Designing a minibinder against 1,4-dihydroxy-2-naphthoyl-CoA hydrolase

The target was 1,4-dihydroxy-2-naphthoyl-CoA hydrolase, a thioesterase from Pseudomonadota. Its site spanned several strands, neighbouring helices and loops, mixing charged side chains with hydrophobic ones. All structures here were computed models, and all binding outcomes were predictions rather than measurements.

Target sequence: MQKRYFETSIEVRYRDTDSLGHVAAPVYYEYMLQVYLAFMHDLLDIPSDEKIPQIMGKTSCVYVAPVRYGDIVLVRSSVTRFGAKSLDVEYLMDSEGMDKRIATGSSSHVMFDYAANAPIQLSEDFKESVMRFQGSL

Starting binder, 93 residues: GLLDFIERIKELRERLKKALEAYERGEPLSDLRLARVRAKITNAFRASYRSFKALGLVEDYRELRRRFYFAEDEEIPEELKELARKVRELIRR

Structure prediction before any mutation:
């Protein structure tokens, strides 16, 4: 059985681009955050106006090819690792029109109880939800 | 509105079925085609959430999304019929 991804697409806006007409490096982090939130809200069945019980602790991105205003960025995301109180997420970013890898990213997140202001254990229910959705890490 | 969303999601459901079949057969570039269809479904649901909420249909939204998310395909046509009836009824007021 092949791994399932969370998929969404982002239309590149003019304001996303720099003076060279290409999406600026910091904007890719905004894309990853947008995708991560959408993925977790859907997976955990949490309304979009409510907090996710996780805090992003680290992100990274490798830039492969430029994208421009009007391009569509297809993002495929999945959980890649479970820790005791944390998880890692990857992001595969492709240009829809050219079927071409444009970037890859990763992020790490800490499970968090906002009321207690403390990290918490990654629950078995959460791990089961991830595995039911994507089939494998 | 939501009636337009319902018609669009019916169409996307059919495209999803075809994309899944192609993917399972291992056709060239079928993983990207499947991903594109799934991305369109995700975006359509996210764009429609506020309309569902305004009509008091948040639970209907969640249930329908779960079926698409987990590919629980068999009941979707009946759910879409029922949702369309609910929406038409609410709009008449």
């Amino acid at each position: 059985m092949q791994k399932r991804y969370f998929e969404t697409s982002i239309e590149v806006r003019y304001r996303d681009t720099d003076s060279l007409g290409h999406v600026a490096a910091p904007v890719y982090y905004e894309y990853m955050l947008q995708v991560y939130l959408a993925f977790m809200h859907d997976l955990l069945d949490i309304p979009s106006d409510e907090k996710i019980p996780q805090i992003m602790g680290k992100t990274s991105c490798v830039y492969v090819a430029p994208v421009r205003y009007g391009d569509i960025v297809l993002v495929r995301s999945s959980v890649t690792r479970f820790g005791a109180k944390s998880l890692d997420v990857e992001y595969l970013m492709d240009s829809e029109g050219m079927d071409k890898r444009i970037a890859t990213g990763s992020s790490s997140h800490v499970m968090f109880d906002y009321a207690a202001n403390a990290p918490i254990q990654l629950s078995e229910d959460f791990k089961e939800s991830v595995m039911r959705f994507q089939g494998s890490l | 509105g939501l009636l337009d969303f319902i018609e669009r999601i019916k169409e996307l459901r059919e495209r999803l079925k075809k994309a899944l079949e192609a993917y399972e057969r291992g056709e060239p570039l079928s993983d990207l085609r499947l991903a594109r269809v799934r991305a369109k479904i995700t975006n359509a649901f996210r764009a429609s959430y506020r309309s569902f909420k305004a009509l008091g249909l948040v639970e209907d939204y969640r249930e329908l999304r779960r079926r698409f998310y987990f590919a629980e395909d068999e009941e979707i046509p009946e759910e879409l019929k029922e949702l369309a009836r609910k929406v038409r009824e609410l709009i008449r007021r």

The binder laid helix 2 across the target's strands, around E7, T8, S9 and L74, and helix 3 against the target's D42, D45 and F133. Each round altered the template, meaning the best design so far, and was judged against it.

Round 1 made Y49→F in helix 2, where the tyrosine only grazed the target's P47 and S48. The modelled complex seemed just as tightly bound, and the template stayed. Phenylalanine made the same glancing contacts, suggesting that the hydroxyl contributed little in this setting.

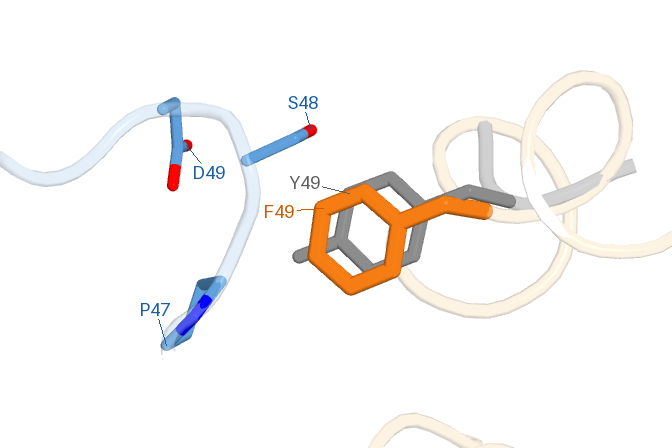
Y49→F beside target P47, S48 and D49, with the old side chain gray, the new one orange and target residues blue. In every panel, a dashed line is a polar contact in that particular model; the text goes by what most predictions agree on, which may be fewer bonds.

Round 2 combined R62→Y and R65→Q in helix 3. R62 had rested on the target's D45 and P47, forming a salt bridge to D45, while R65 bridged to both D42 and D45. The predicted binding call was a large loss. The variant could not be placed reliably on the target. Stripping both positive charges from opposite an acidic patch was the likely cause, though their shares could not be separated.

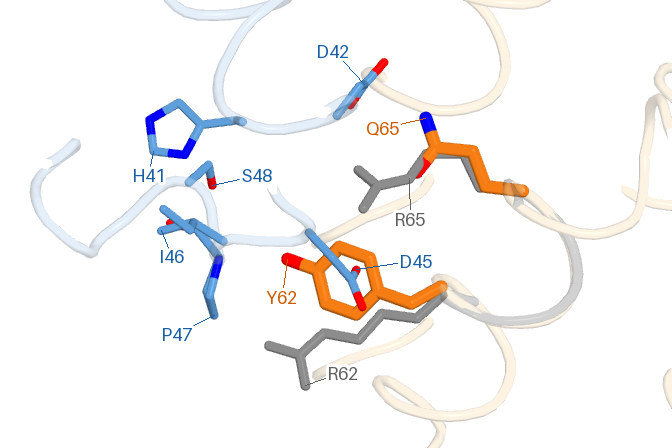
R62→Y and R65→Q overlaid on the template's pose, near target D42, D45 and P47.

Round 3 paired R38→L with N43→Q in helix 2. R38 had lain against the target's R4, a like charge, and formed a salt bridge with E7; N43 hydrogen-bonded to target T8 and S9, including the S9 backbone. The pair pushed predicted binding sharply downward. No dependable pose emerged. Leucine could not keep the salt bridge, and glutamine's extra methylene may have carried the amide past its partners.

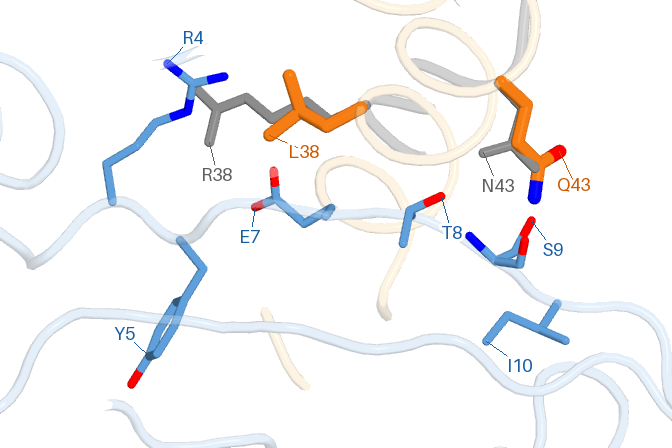
R38→L and N43→Q overlaid on the template's pose, near target R4, E7, T8 and S9.

Round 4 tried L32→H and A35→G in helix 2, where L32 leaned on the target's D99 and A35 sat against L74 and R76. Benchmarked against the template, the variant ranked lower for predicted binding. Histidine still reached D99, but glycine only brushed target E7 and L74. A couple of new contacts nearby did not compensate. Losing alanine's methyl group plausibly cost both packing and helix stability, although the histidine may have contributed.

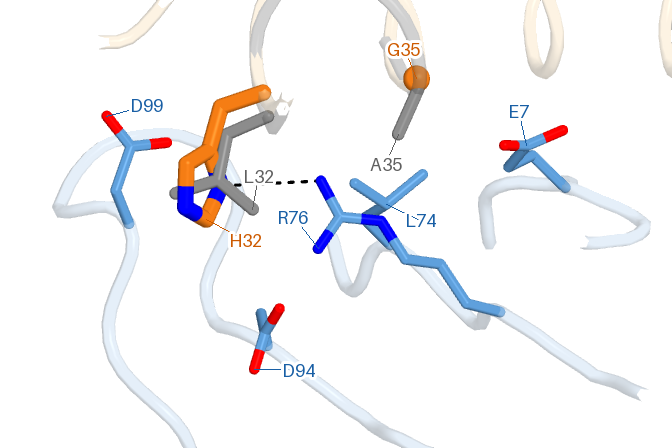
L32→H and A35→G with target E7, L74, R76 and D99.

Round 5 introduced Y23→E in helix 1 and R36→L in helix 2. Y23 had packed against and hydrogen-bonded to the target's Q2; R36 bonded to the E96 backbone and formed a salt bridge with D99. The modelled complex seemed far more loosely bound. Glutamate found no lasting partner, leucine merely rested on target L74 and E96, and the binder's D31 lost its salt bridge to target R76. Giving up several polar links at once probably explained the drop.

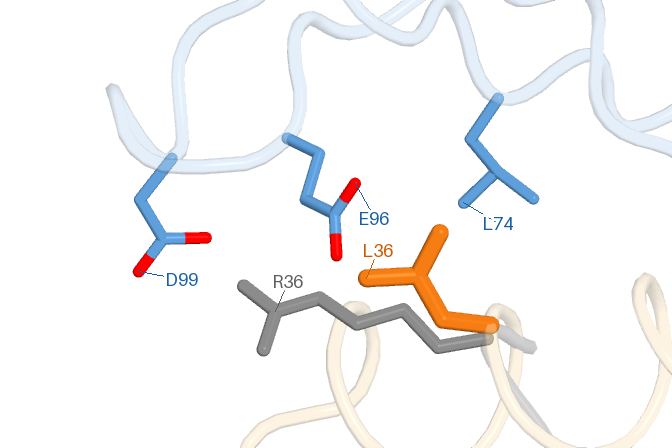
R36→L with target L74, E96 and D99.

Round 6 made L29→M, in the loop before helix 2, and A39→N, within that helix. L29 had scarcely reached the target's D99, whereas A39 lay directly on E7 and T8. The computed call was a heavy loss. With no trustworthy pose to inspect, I could only suspect that asparagine was too large for the close approach between helix and strand.

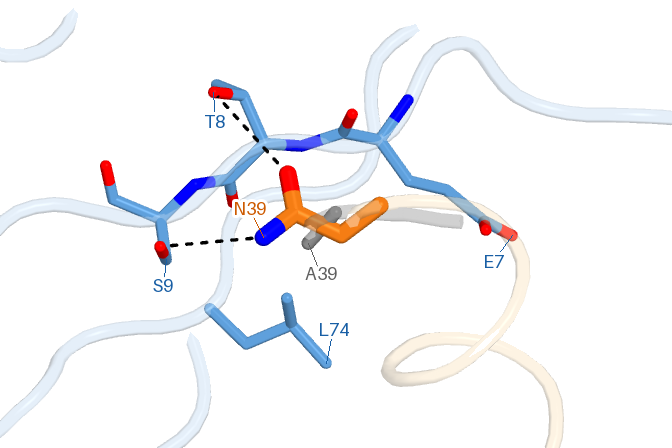
A39→N with target E7, T8, S9 and L74.

Round 7 made Y69→F in helix 3, where the tyrosine packed against the target's F6, D42 and F133. This pushed predicted binding upward, and the variant became the template. Phenylalanine kept those neighbours, added target F39 and L43, and hydrogen-bonded through its backbone to R4. The binder's T42, Y49 and R62 also gained contacts. A hydroxyl is costly to bury without a partner, so removing it probably let the ring settle into this largely hydrophobic pocket.

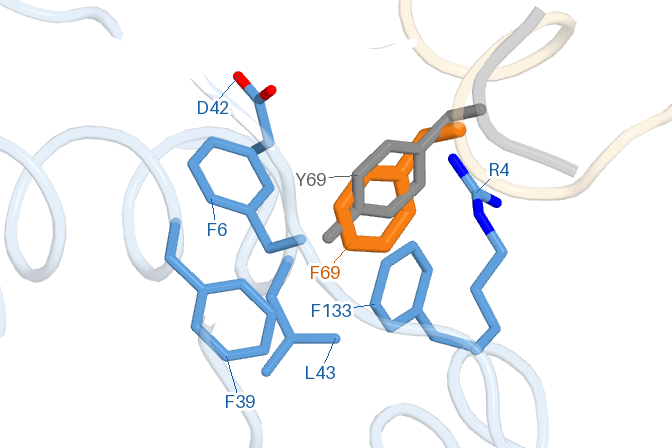
Y69→F among target F6, F39, D42, L43 and F133.

Round 8 combined L29→E with K40→R in helix 2. L29 was at the fringe of the target's D99, and K40 had no persistent partner. The variant ranked above the template for predicted binding, and both substitutions were carried forward. R40 hydrogen-bonded to target S9 and formed a salt bridge with E96, while E29 sat near the like charge of D99. Further along, the binder's R46 gained a hydrogen bond to target H41, and Y61 and R65 to target S48, though R38 lost its salt bridge to E7. Arginine's reach and multiple donors offered the readier explanation, but neither substitution was tested alone.

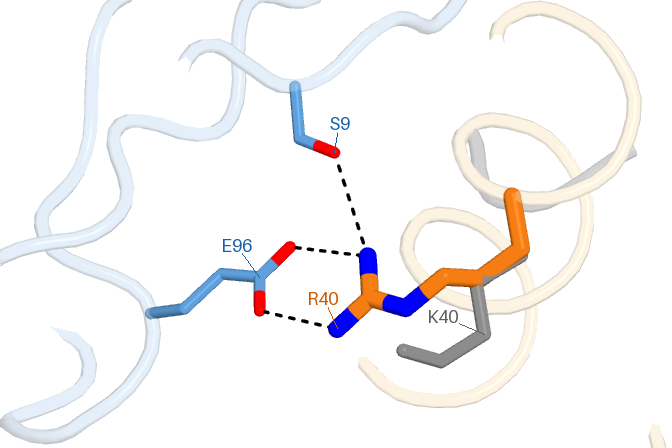
K40→R with target S9 and E96.

Round 9 tried L32→W and R40→H, replacing the leucine on the target's D99 and the arginine linked to S9 and E96. The modelled complex seemed about as tightly bound, so neither was kept. Tryptophan spread across target L74, D94 and D99, while histidine hardly reached E96. Either the broader packing offset the lost polar links, or those links mattered less than they appeared to.

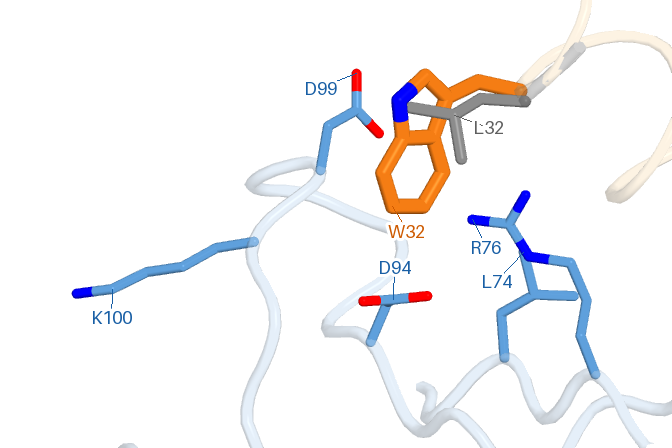
L32→W with target L74, R76, D94 and D99.

Round 10 made A35→L alone, at an alanine now nestled against the target's E7, L74 and R76. The predicted call was a large loss. No convincing pose was found, most likely because leucine did not fit. Together with the glycine variant, this suggested a space about the size of a methyl group.

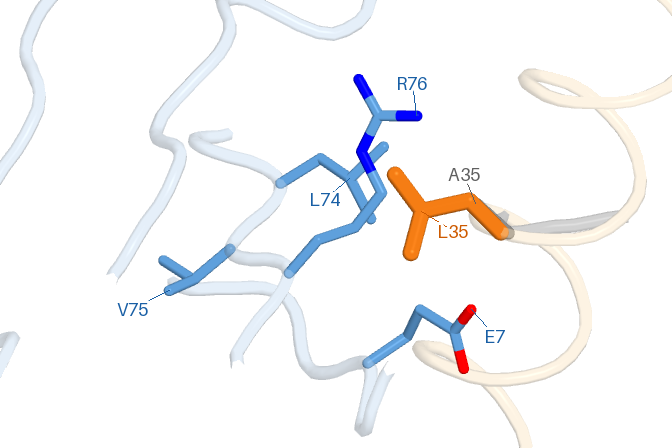
A35→L overlaid on the template's pose, near target E7, L74 and R76.

Round 11 paired D31→I with A39→K in helix 2. D31 by now only skimmed the target's R76, and A39 lay on E7, T8 and S9. The pair drove predicted binding steeply downward. The binder again had no reliable placement. Lysine, like asparagine before it, may have crowded the strand, but both had come with a second substitution.

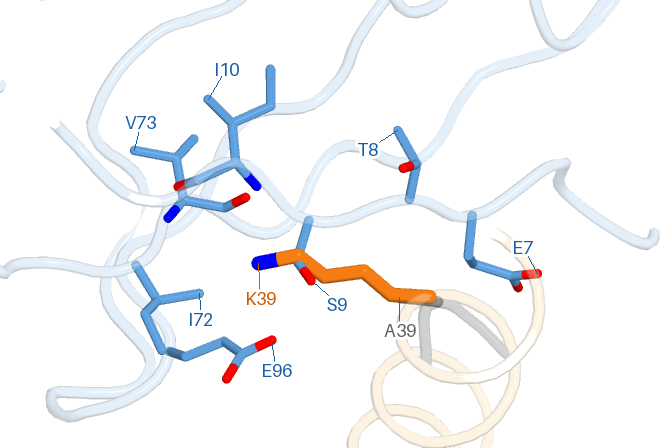
A39→K overlaid on the template's pose, near target E7, T8 and S9.

Round 12 made R46→W in helix 2, where the arginine rested on the target's A38 and hydrogen-bonded to H41 and S48. The variant ranked below the template for predicted binding. Tryptophan retained the A38 contact but neither hydrogen bond, and the binder's A39, Y49 and V58 each lost some packing. A rigid ring apparently could not replace a flexible donor reaching two partners.

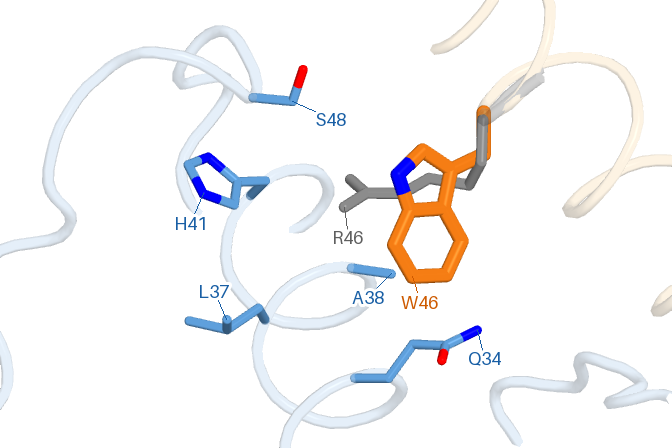
R46→W with target A38, H41 and S48.

Round 13 combined R38→W and F69→V. R38 lay along the target's R4 and E7, and F69 filled the hydrophobic pocket. The modelled complex seemed more loosely bound. Tryptophan kept both of arginine's neighbours, but valine lost target F6, F39 and L43, packing only on D42 and F133. An underfilled pocket was the likelier cause, though the tryptophan could not be cleared.

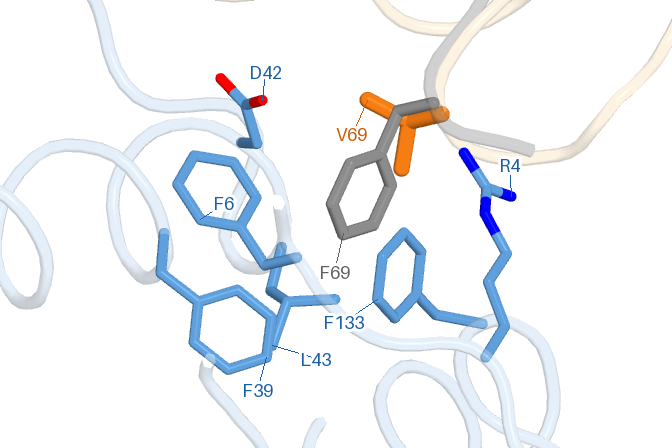
F69→V among target F6, F39, D42, L43 and F133.

Round 14 made Y61→Q in helix 3, whose tyrosine hydrogen-bonded to the target's S48. The computed call was a large loss. Glutamine missed S48 and only grazed target D42, while the binder's A35, R46 and Y49 lost contacts too. One hydrogen bond seemed too little to explain this, so the ring may also have braced the binder's helices.

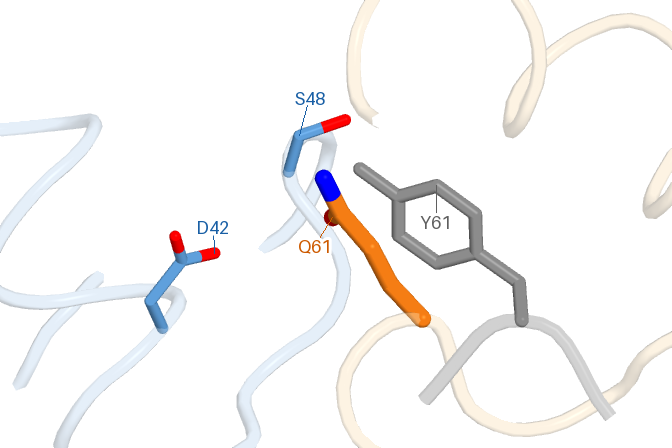
Y61→Q with target D42 and S48.

Round 15 made F68→I, at a helix 3 position with no sustained target contact. It pushed predicted binding downward. Isoleucine made no lasting contact either, yet the binder's V58, R65 and E72 lost links to target P47, S48 and R132, respectively. The effect was presumably indirect, perhaps because a β-branched side chain supported helix 3 less well.

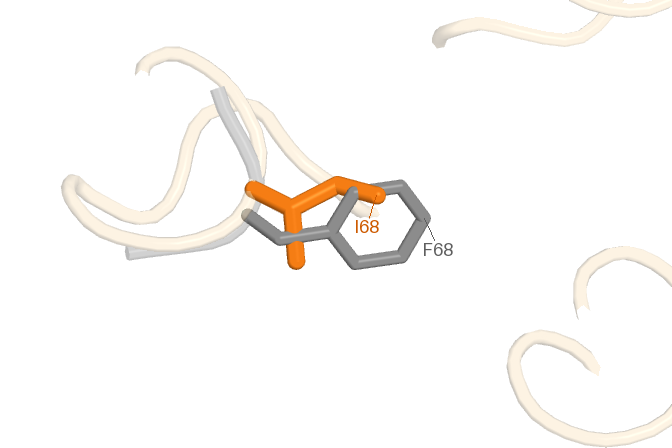
F68→I, with no target residue close enough to be drawn.

Round 16 made T42→L in helix 2. The threonine packed on the target's F6 and T8 and hydrogen-bonded to the E7 backbone. Against the template, the variant ranked lower for predicted binding. Leucine preserved the packing but lost the bond, and the binder's R46 came away from target A38 and H41. A small hydroxyl-bearing residue probably suited this strand edge, where leucine added bulk and left the backbone unpartnered.

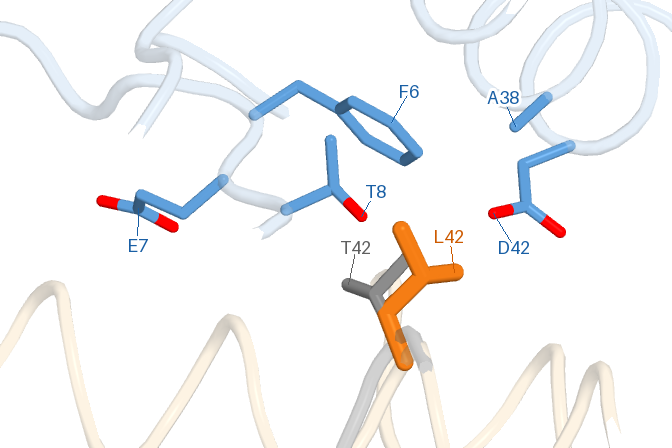
T42→L with target F6, E7 and T8.

Round 17 paired R65→K with F68→Y. F68 had no regular target partner, but R65 formed salt bridges with the target's D42 and D45 and hydrogen-bonded to S48 and the backbones of H41 and I46. The modelled complex seemed less tightly bound. Lysine held only D42, and tyrosine just brushed target R4. Charge alone seemed unable to replace the guanidinium group's spread of bonds, although position 68 had already proved sensitive.

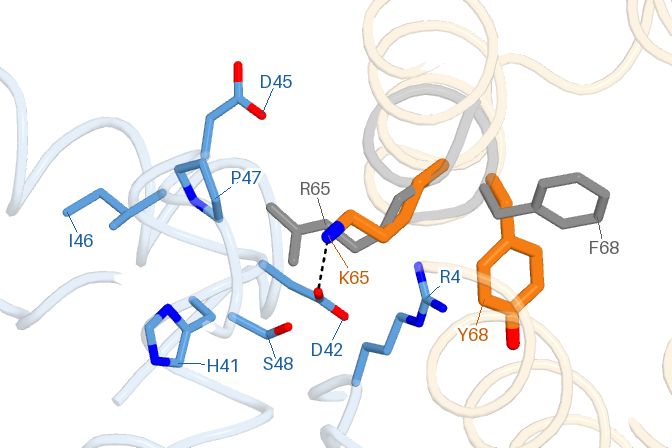
R65→K and F68→Y with target R4, H41, D42, D45, I46 and S48.

Round 18 made D31→R, at the aspartate lightly touching the target's R76. The predicted call was a large loss. No pose could be trusted, but a long positive side chain facing R76 would be expected to bring repulsion and crowding.

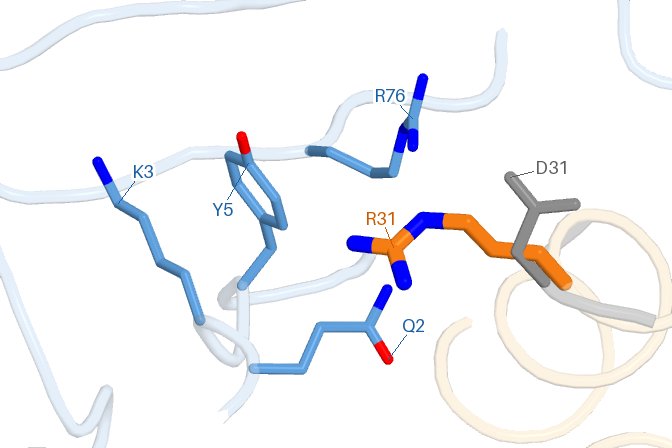
D31→R overlaid on the template's pose, near target Q2, K3, Y5 and R76.

The best design was the template from round 8, carrying Y69→F, L29→E and K40→R. It was predicted to bind far better than the start, with a confidently modelled interface.

Final binder: GLLDFIERIKELRERLKKALEAYERGEPESDLRLARVRARITNAFRASYRSFKALGLVEDYRELRRRFFFAEDEEIPEELKELARKVRELIRR

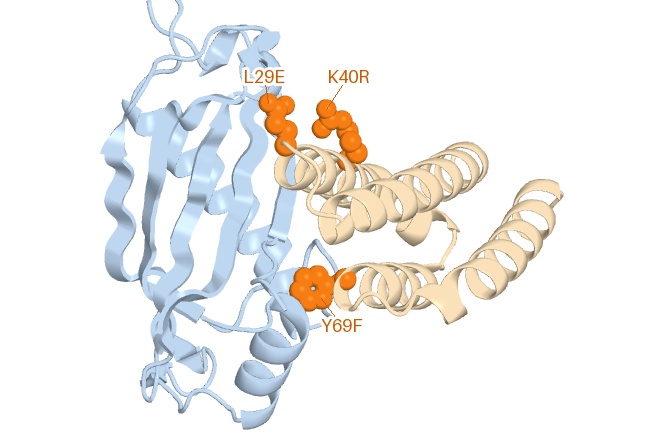
The whole final complex, with the target pale blue, the binder pale orange and side chains that differ from the start as orange spheres.

Against the target's strands, the predictions favored small residues on helix 2: alanine at binder position 35 and probably 39, threonine at 42 and, less certainly, asparagine at 43 to bond with the backbone. On helix 3 they favored phenylalanine at 69, filling the pocket of target F6, F39, L43 and F133 without a hydroxyl, along with Y61 and the indirectly acting F68.

Around that core, the predictions favored arginines: R46 toward target H41 and S48 and, on evidence from paired substitutions, R62 and R65 toward D42 and D45, and R36 and perhaps R40 toward D99 and E96. Binder positions 32 and 49 looked more forgiving. The R38 salt bridge to target E7 was a poor guide, since it returned in several variants predicted to bind less well. The things to avoid were bulk against the strands, a positive charge at 31 facing target R76, and trading side chains that made hydrogen bonds for ones that only packed.